User: I have a nanobody designed against a bacterial 5-formyltetrahydrofolate cyclo-ligase. How does it sit on the enzyme?

Target: MSPSFKDNLTQNLPASEWSGRHTAKDALRTQVWATLKAQKAVRRDPFGHIPDFLGADLAAQRLAALPAWQQAQVIKCNPDSPQKPVRLQALQDGKTLYMAVPRLTRQQCFVELKAAALAAQGISLETAATLRNALIYGRPISFDEMEPINLVVVGCVAVNPDGGRTGKGAGFADLELGMMAQFGLVKPQTPIVTTVHSLQVIASDPLPMQPHDWPLDWIATPDAVIATQTRYARPQGLDWHSIQPEQYQKIPILRSLRPASDSAES

Starting nanobody: QVQLVESGGGLVQAGGSLRLSCAASGSISSSTRYGWYRQAPGKQRDFLAVISSFGFTDYADSVKGRFTISRDNAKNTAYLQMNSLKVEDTAVYYCAARNYYNPNTIYWGQGTQVTVSS

The two are predicted to dock like this:
């Protein structure tokens, strides 16, 4: 029996076993999820997820109007539901789209989506922009086969106008970015952007940023675009000493990328 | 230059179960995507199920919950487990294969008859 697709994406490890867990980030995520639910700003219960916020298509339109988006030929975008309109826009604009998948992190890393290849298969762009169909119809691709990425879209639960961000707590986006930097696919100048609801933008500085956390350059909401002018330092690659055992368990490709000298010393 | 051979068809009583196999040979890779289709007399070929090279699946609404597609990459074989069969499931069942690098090319099997009796 195959596990349900949702069960495989959400990871079942208790948060208390994650030794890199940050209590202030957990509290902030809980507050943002509760606010979104109370204000009826989401299509479904947001707890534990990148929120499926109302107006995600409008946020994608604002993102697509940025010069950085218009100049980009290669986009990497997260698989979460609120970024479906972003994935759709990338395909409609004729860009090469990379999307990471959790099951691929155990074996392989990404799928590649191109409008021409999807048309050859008889698959509409709207269909292919969904997580399930991207995983079925996209071309499997590894880090060493990917083209350099011109713009990265990440999923967020909370952001601040200075470019701080947190995801849903497992750290996958930051690890993906670190790996992409290690392969030379993401450069220091490569824009890192997101789409969120306006209620996910935190006006205060309670959002902690650790050295391995990747900041945002642009935040698009249904109502506005924020140029963060971030002063947060961007990580240069993976810090192998900070990678936790739980992350190796959740992200198998990390084991294959791990420097060999660590295993030889034991 | 892919050949697909279906097996496991036959006569089965309504409510019963049947397992179809699709053995692939020739220029097969682990990047191959398999699908199952069926065609009743006088009707068009209908999509039933697809399984990606990664193991992700999708189903036609008419068979969701009753049919399960699977694959064994070591044997280059796809399977269709069919449960709670209905007379309406009577058809010739076809396996299809496609790779992601040449998406216009679909390889078809010869088909296997499934007959569901009341």
């Amino acid at each position: 029996m195959s596990p349900s697709f949702k069960d495989n994406l959400t990871q079942n490890l208790p948060a208390s076993e994650w030794s890199g867990r940050h209590t202030a980030k957990d509290a902030l995520r809980t507050q943002v999820w509760a606010t979104l639910k109370a204000q009826k700003a989401v299509r479904r219960d947001p707890f534990g997820h990148i929120p499926d916020f109302l107006g995600a298509d409008l946020a994608a339109q604002r993102l697509a109007a940025l010069p950085a988006w218009q100049q980009a030929q290669v986009i990497k975008c997260n698989p979460d539901s609120p970024q479906k309109p972003v994935r759709l826009q990338a395909l409609q604009d004729g860009k090469t789209l990379y999307m990471a998948v959790p099951r691929l992190t155990r074996q392989q890393c990404f799928v590649e989506l191109k409008a021409a290849a999807l048309a050859a298969q008889g698959i509409s762009l709207e269909t292919a922009a969904t997580l399930r169909n991207a995983l079925i119809y996209g071309r499997p691709i590894s880090f060493d086969e990917m083209e350099p990425i011109n713009l990265v879209v990440v999923g967020c639960v909370a952001v601040n106008p200075d470019g701080g961000r947190t995801g849903k707590g497992a750290g996958f986006a930051d690890l993906e970015l670190g790996m992409m930097a290690q392969f030379g696919l993401v450069k220091p100048q490569t824009p890192i952007v997101t789409t969120v609801h306006s209620l996910q933008v935190i006006a205060s500085d309670p959002l902690p940023m650790q050295p391995h956390d990747w900041p945002l350059d642009w935040i698009a909401t249904p109502d506005a675009v924020i140029a963060t002018q971030t002063r947060y330092a961007r990580p240069q690659g993976l810090d192998w000493h900070s990678i936790q055992p739980e992350q190796y368990q959740k992200i198998p490709i990390l084991r294959s990328l791990r420097p060999a000298s660590d295993s030889a010393e034991s | 230059q892919v050949q697909l051979v279906e097996s496991g068809g036959g006569l089965v009583q309504a409510g019963g179960s049947l397992r179809l196999s699709c053995a692939a040979s020739g220029s097969i890779s682990s990047s191959t995507r398999y699908g199952w289709y069926r065609q009743a007399p006088g009707k068009q070929r209908d999509f039933l199920a697809v399984i990606s090279s990664f193991g992700f699946t999708d189903y036609a609404d008419s068979v969701k919950g009753r049919f399960t597609i699977s694959r064994d990459n070591a044997k280059n074989t796809a399977y269709l487990q069919m449960n709670s069969l209905k007379v309406e499931d009577t058809a010739v069942y076809y396996c299809a294969a496609r790779n992601y690098y040449n998406p216009n090319t679909i390889y078809w099997g010869q088909g296997t008859q499934v007959t569901v009796s009341s």

Reply: The structures are model-generated, and every binding effect is predicted from them rather than measured. Numbering runs sequentially along each chain, without an antibody scheme.

In CDR1, Arg33 hydrogen-bonds to the target's Gln121 and rests against its Ile136 and Tyr137. In CDR2, Val50 and Ser52 meet target Ile136, Phe54 lies on Val111 and Pro140, and Phe56 covers Leu135. In CDR3, Tyr100 runs along target Tyr137, Gly138 and Arg139, Tyr101 leans on Arg139, and Pro103 sits against Ala120.

User: What does Asp58→Val do in the nanobody's CDR2?

Reply: Predicted binding is weaker. Asp58 only grazes the target's Arg132, Asn133 and Ile136, yet with valine the nanobody has no reliable placement. Losing a negative charge near Arg132 may be the cost. The starting nanobody remains the working design.

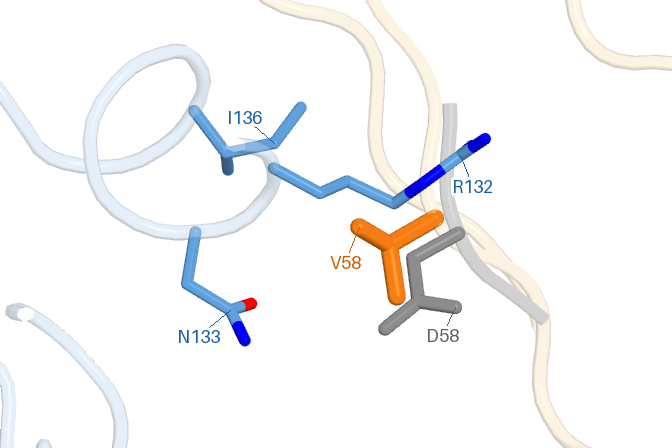
Asp58→Val near target Arg132, Asn133 and Ile136, with the old side chain gray, the new one orange and target residues blue. In every panel, a dashed line is a polar contact in that particular model; the text follows the consensus of the predictions, so the two can differ.

User: What about Val50→Asp + Phe54→Asp + Phe56→Leu + Tyr100→Phe?

Reply: The combination is predicted to impair binding, and is dropped. No trustworthy pose emerges. Two carboxylates replace groups that lay on the target's nonpolar Ile136, Val111 and Pro140, which is plausibly unfavorable, but no single replacement can be blamed.

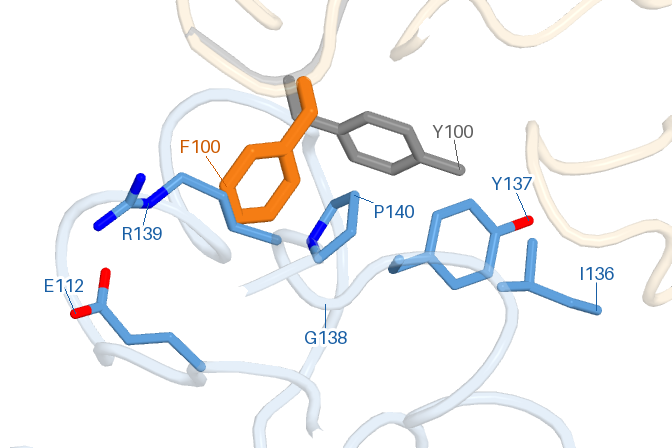
Tyr100→Phe, overlaid on the earlier design's pose, beside target Ile136 through Pro140.

User: And Phe56→Leu by itself?

Reply: Predicted binding is essentially unchanged, so Phe56 stays. Leucine keeps the contact with target Leu135 and adds Phe5, Arg132 and Ile136. Elsewhere, the nanobody's Arg33 and Tyr100 gain hydrogen bonds, while its contacts from Tyr100 to target Tyr137 and from Pro103 to target Ala120 disappear. Gains and losses seem to cancel.

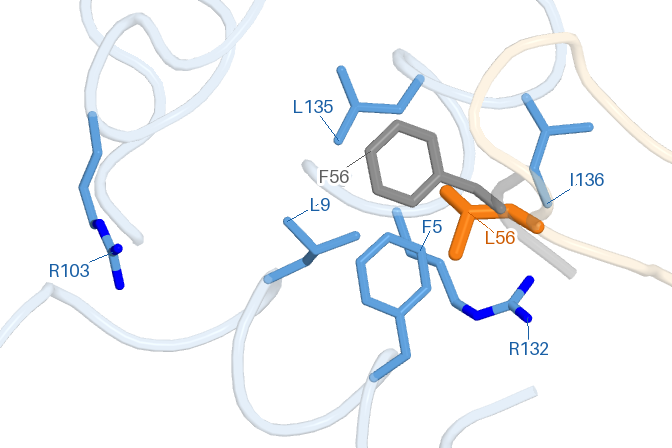
Phe56→Leu among target Phe5, Arg132, Leu135 and Ile136.

User: How does Asn104→Trp fare in CDR3?

Reply: It is predicted to diminish binding and is set aside. Asn104 just brushes the target's Ala120, and with tryptophan the pose becomes uncertain. The large indole may not fit beside that helix.

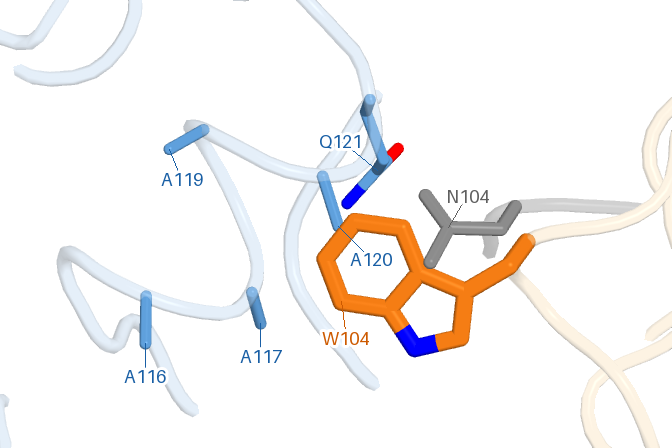
Asn104→Trp, overlaid on the earlier design's pose, near target Ala117, Ala120 and Gln121.

User: What happens with Phe56→Trp?

Reply: Binding is predicted to be weaker, so phenylalanine is retained. Its ring lies on target Leu135, whereas the tryptophan variant finds no dependable position. Since leucine is tolerated, this spot may accept nonpolar side chains only up to a certain size.

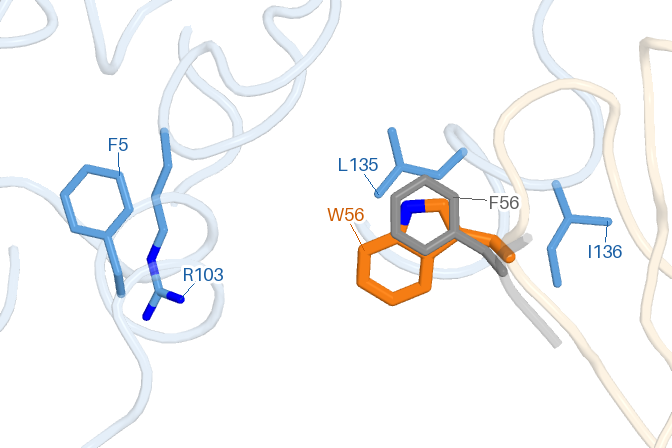
Phe56→Trp near target Phe5, Arg103, Leu135 and Ile136.

User: And Arg33→Val in CDR1?

Reply: This is predicted to impair binding, leaving the working design as it is. Valine cannot make arginine's hydrogen bond to target Gln121 and has less reach toward Ile136 and Tyr137. Either might matter, but the modelled complex is too uncertain to tell.

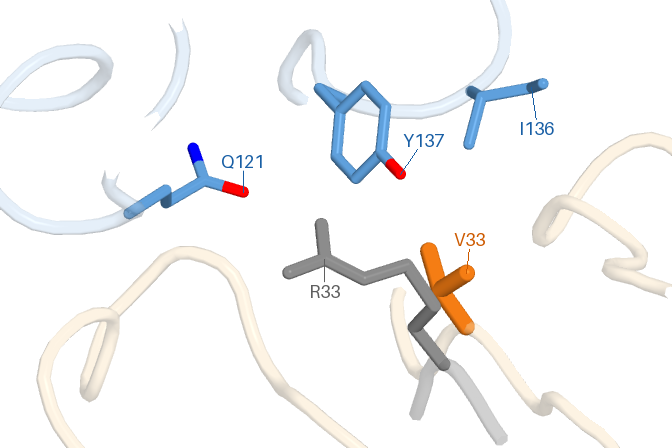
Arg33→Val facing target Gln121, Ile136 and Tyr137.

User: What does Phe54→Leu do?

Reply: Predicted binding is much stronger, and this becomes the working design. Leucine gives up the ring's contact with target Val111 but keeps Pro140, and its backbone hydrogen-bonds to target Arg106. The nanobody's Phe56 now reaches Arg106 too, and its Pro103 gains target Ala117. Because the new bond uses the backbone, the smaller side chain probably helps by letting the loop settle differently.

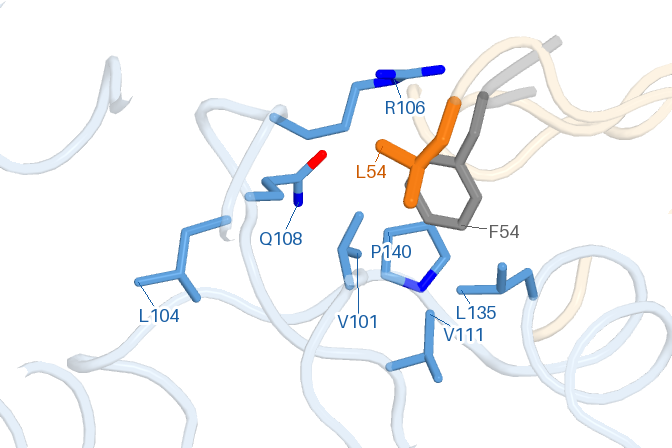
Phe54→Leu among target Arg106, Val111, Leu135 and Pro140.

User: With that in place, what about Arg33→Ile?

Reply: It is predicted to diminish binding, so this round keeps Arg33. Isoleucine preserves the contact with target Tyr137 but loses the hydrogen bond to Gln121, apparently without compensation in this setting.

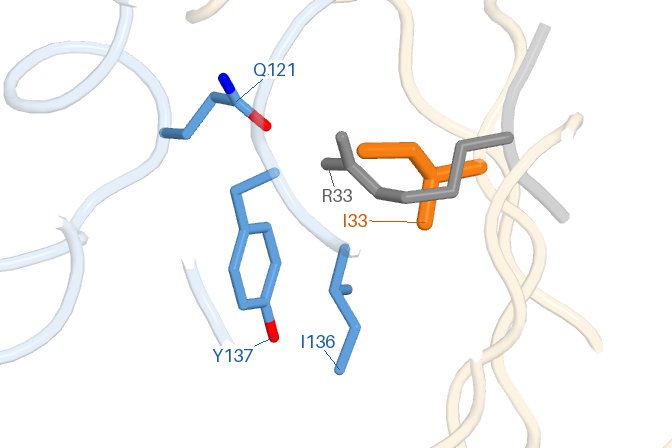
Arg33→Ile beside target Gln121, Ile136 and Tyr137.

User: And Arg33→Leu + Thr57→Ser + Arg98→Val + Asn104→Thr?

Reply: Together they give weaker predicted binding, and none is carried forward. Leu33 holds on to target Tyr137, Ser57 skims Arg132 and Ile136, and Thr104 sits closer against Ala120. However, target Gln121 loses both its hydrogen bond from Arg33 and its packing from Arg98 in CDR3. That double loss is a possible cause, though this round isolates nothing.

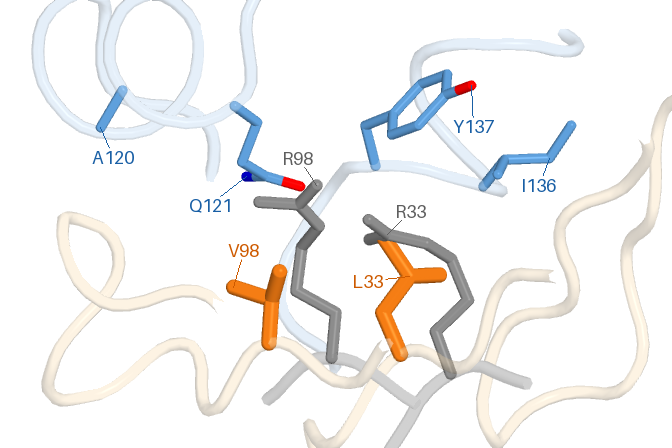
Arg33→Leu and Arg98→Val near target Ala120, Gln121, Ile136 and Tyr137.

User: What about Ser30→Thr + Arg33→Ile + Ser52→Gly + Thr57→Ser?

Reply: This set is predicted to boost binding, and all four enter the working design. Ile33 again keeps target Tyr137 without bonding to Gln121, and the nanobody's Val50 now touches Tyr137 as well. Gly52 eases away from target Ile136, Ser57 lightly meets Arg132 and Ile136, and position 30 has no stable target contact either way.

Arg33→Ile is unfavorable alone, so its companions evidently matter. Glycine might make room for closer nonpolar packing, but the contacts don't establish which replacement deserves credit.

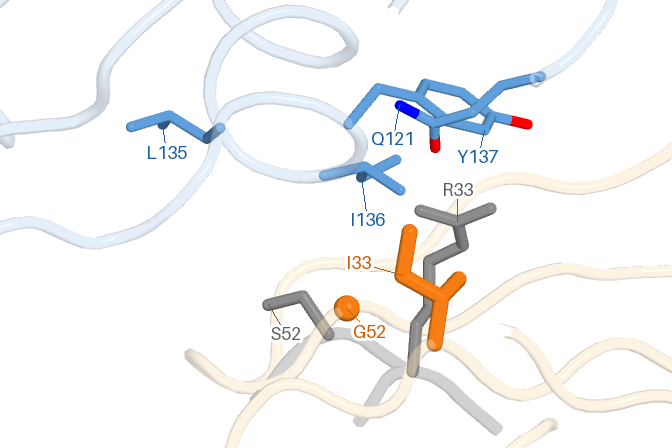
Arg33→Ile and Ser52→Gly near target Gln121, Leu135, Ile136 and Tyr137.

User: How does Asp58→Gln compare?

Reply: Predicted binding is weaker, so Asp58 stays. In the working design it forms a salt bridge with target Arg132. Neutral glutamine still touches that arginine but cannot pair with its charge, and the nanobody's Arg98 also loses a hydrogen bond to the backbone of target Ala120. Alongside the valine result, this suggests the negative charge is useful.

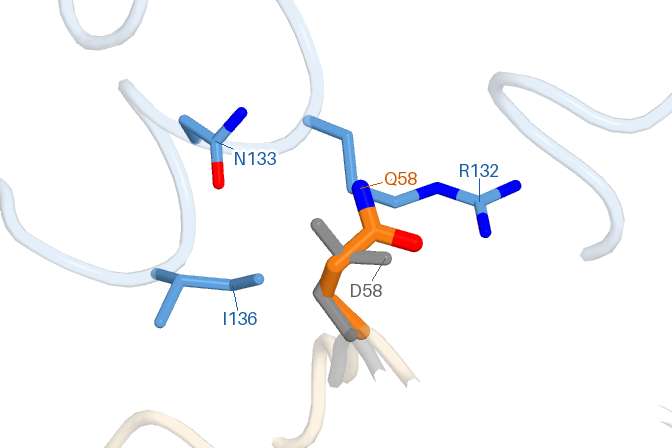
Asp58→Gln beside target Arg132, Asn133 and Ile136.

User: What does Phe56→Asp do?

Reply: It is predicted to impair binding severely and is discarded. Phe56 lies against the target's Val101, Arg106 and Leu135. Aspartate gains a salt bridge to Arg106 and still touches Leu135, but loses Val101. One ion pair probably cannot repay the cost of putting a charge in a largely nonpolar spot, where leucine is acceptable.

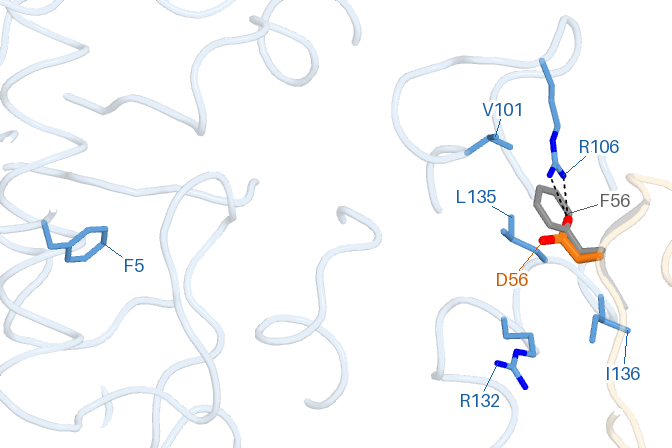
Phe56→Asp among target Val101, Arg106 and Leu135.

User: And Tyr101→Arg in CDR3?

Reply: The replacement is predicted to improve binding and joins the working design. Tyrosine hydrogen-bonds to target Arg139 and rests against it. Arginine keeps the packing, loses that bond and forms a salt bridge with target Glu145. The new pairing seems to outweigh having two positive charges close together.

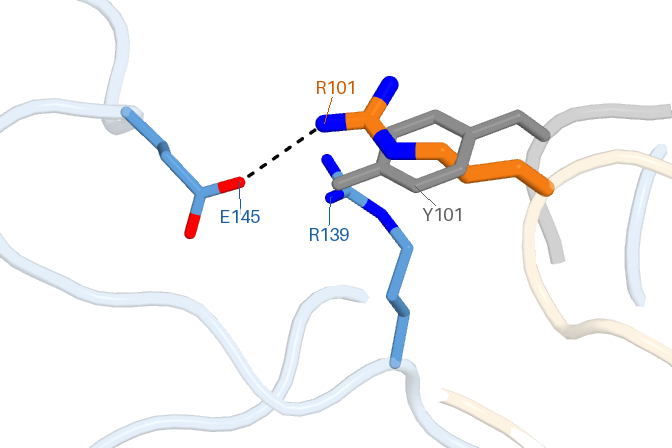
Tyr101→Arg beside target Arg139 and Glu145.

User: What about Arg98→Thr?

Reply: Predicted binding comes out weaker, and Arg98 is kept. It hydrogen-bonds to the backbone of target Ala120 and lies along Gln121, while threonine only grazes Gln121. Valine also loses contact here in the earlier combination, so reach appears to matter.

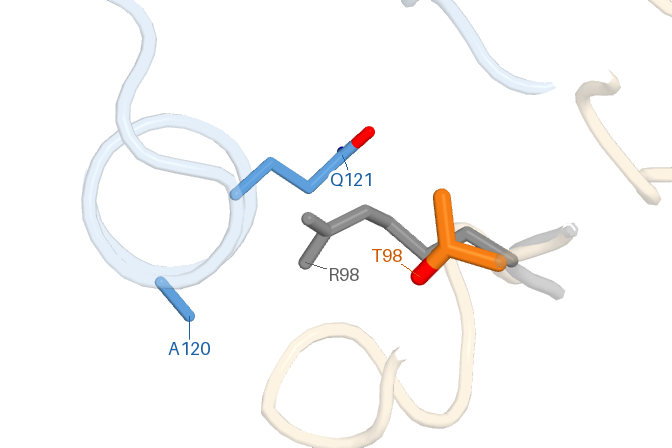
Arg98→Thr near target Ala120 and Gln121.

User: Which design is best overall?

Reply: The one carrying Ser30→Thr + Arg33→Ile + Ser52→Gly + Phe54→Leu + Thr57→Ser + Tyr101→Arg. Its predicted binding is much stronger than the starting nanobody's, and its interface is modelled with confidence.

Final nanobody: QVQLVESGGGLVQAGGSLRLSCAASGSISTSTIYGWYRQAPGKQRDFLAVIGSLGFSDYADSVKGRFTISRDNAKNTAYLQMNSLKVEDTAVYYCAARNYRNPNTIYWGQGTQVTVSS

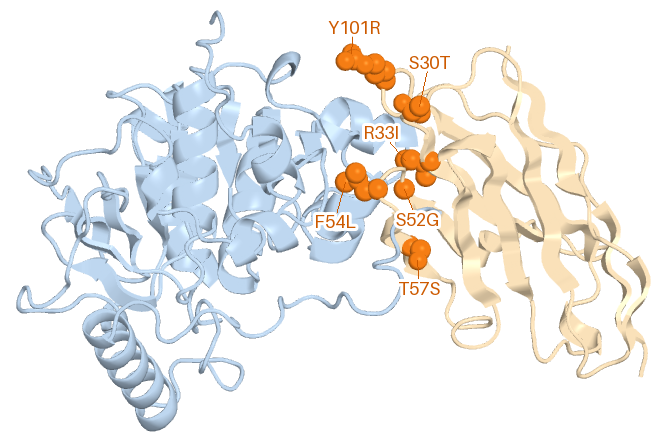
The whole final complex, with the target pale blue, the nanobody pale orange and side chains that differ from the start as orange spheres.

User: So what does this target want from a binder?

Reply: The predictions favor a nonpolar center with polar anchors around it. The nanobody's Ile33, Val50 and Phe56 cover the target's Leu135 to Tyr137, while Tyr100 lies along Tyr137 to Pro140 and hydrogen-bonds to the Ile136 backbone. Leucine is preferred over phenylalanine at 54, beside target Arg106 and Pro140, and position 56 suits a medium-sized hydrophobic side chain.

Around that center, they favor aspartate at 58 near target Arg132, although the final model shows only packing there. They also favor long arginines at 98, reaching the target's Ala120 backbone, and at 101, reaching its Glu145. The nanobody's Pro103 rests on the helix bearing Ala120.

They argue against aspartate at 56, tryptophan at 56 or 104, neutral replacements at 58 and short side chains at 98. Exchanging Arg33 alone for valine or isoleucine is also disfavored: isoleucine comes out ahead only together with Thr30, Gly52 and Ser57.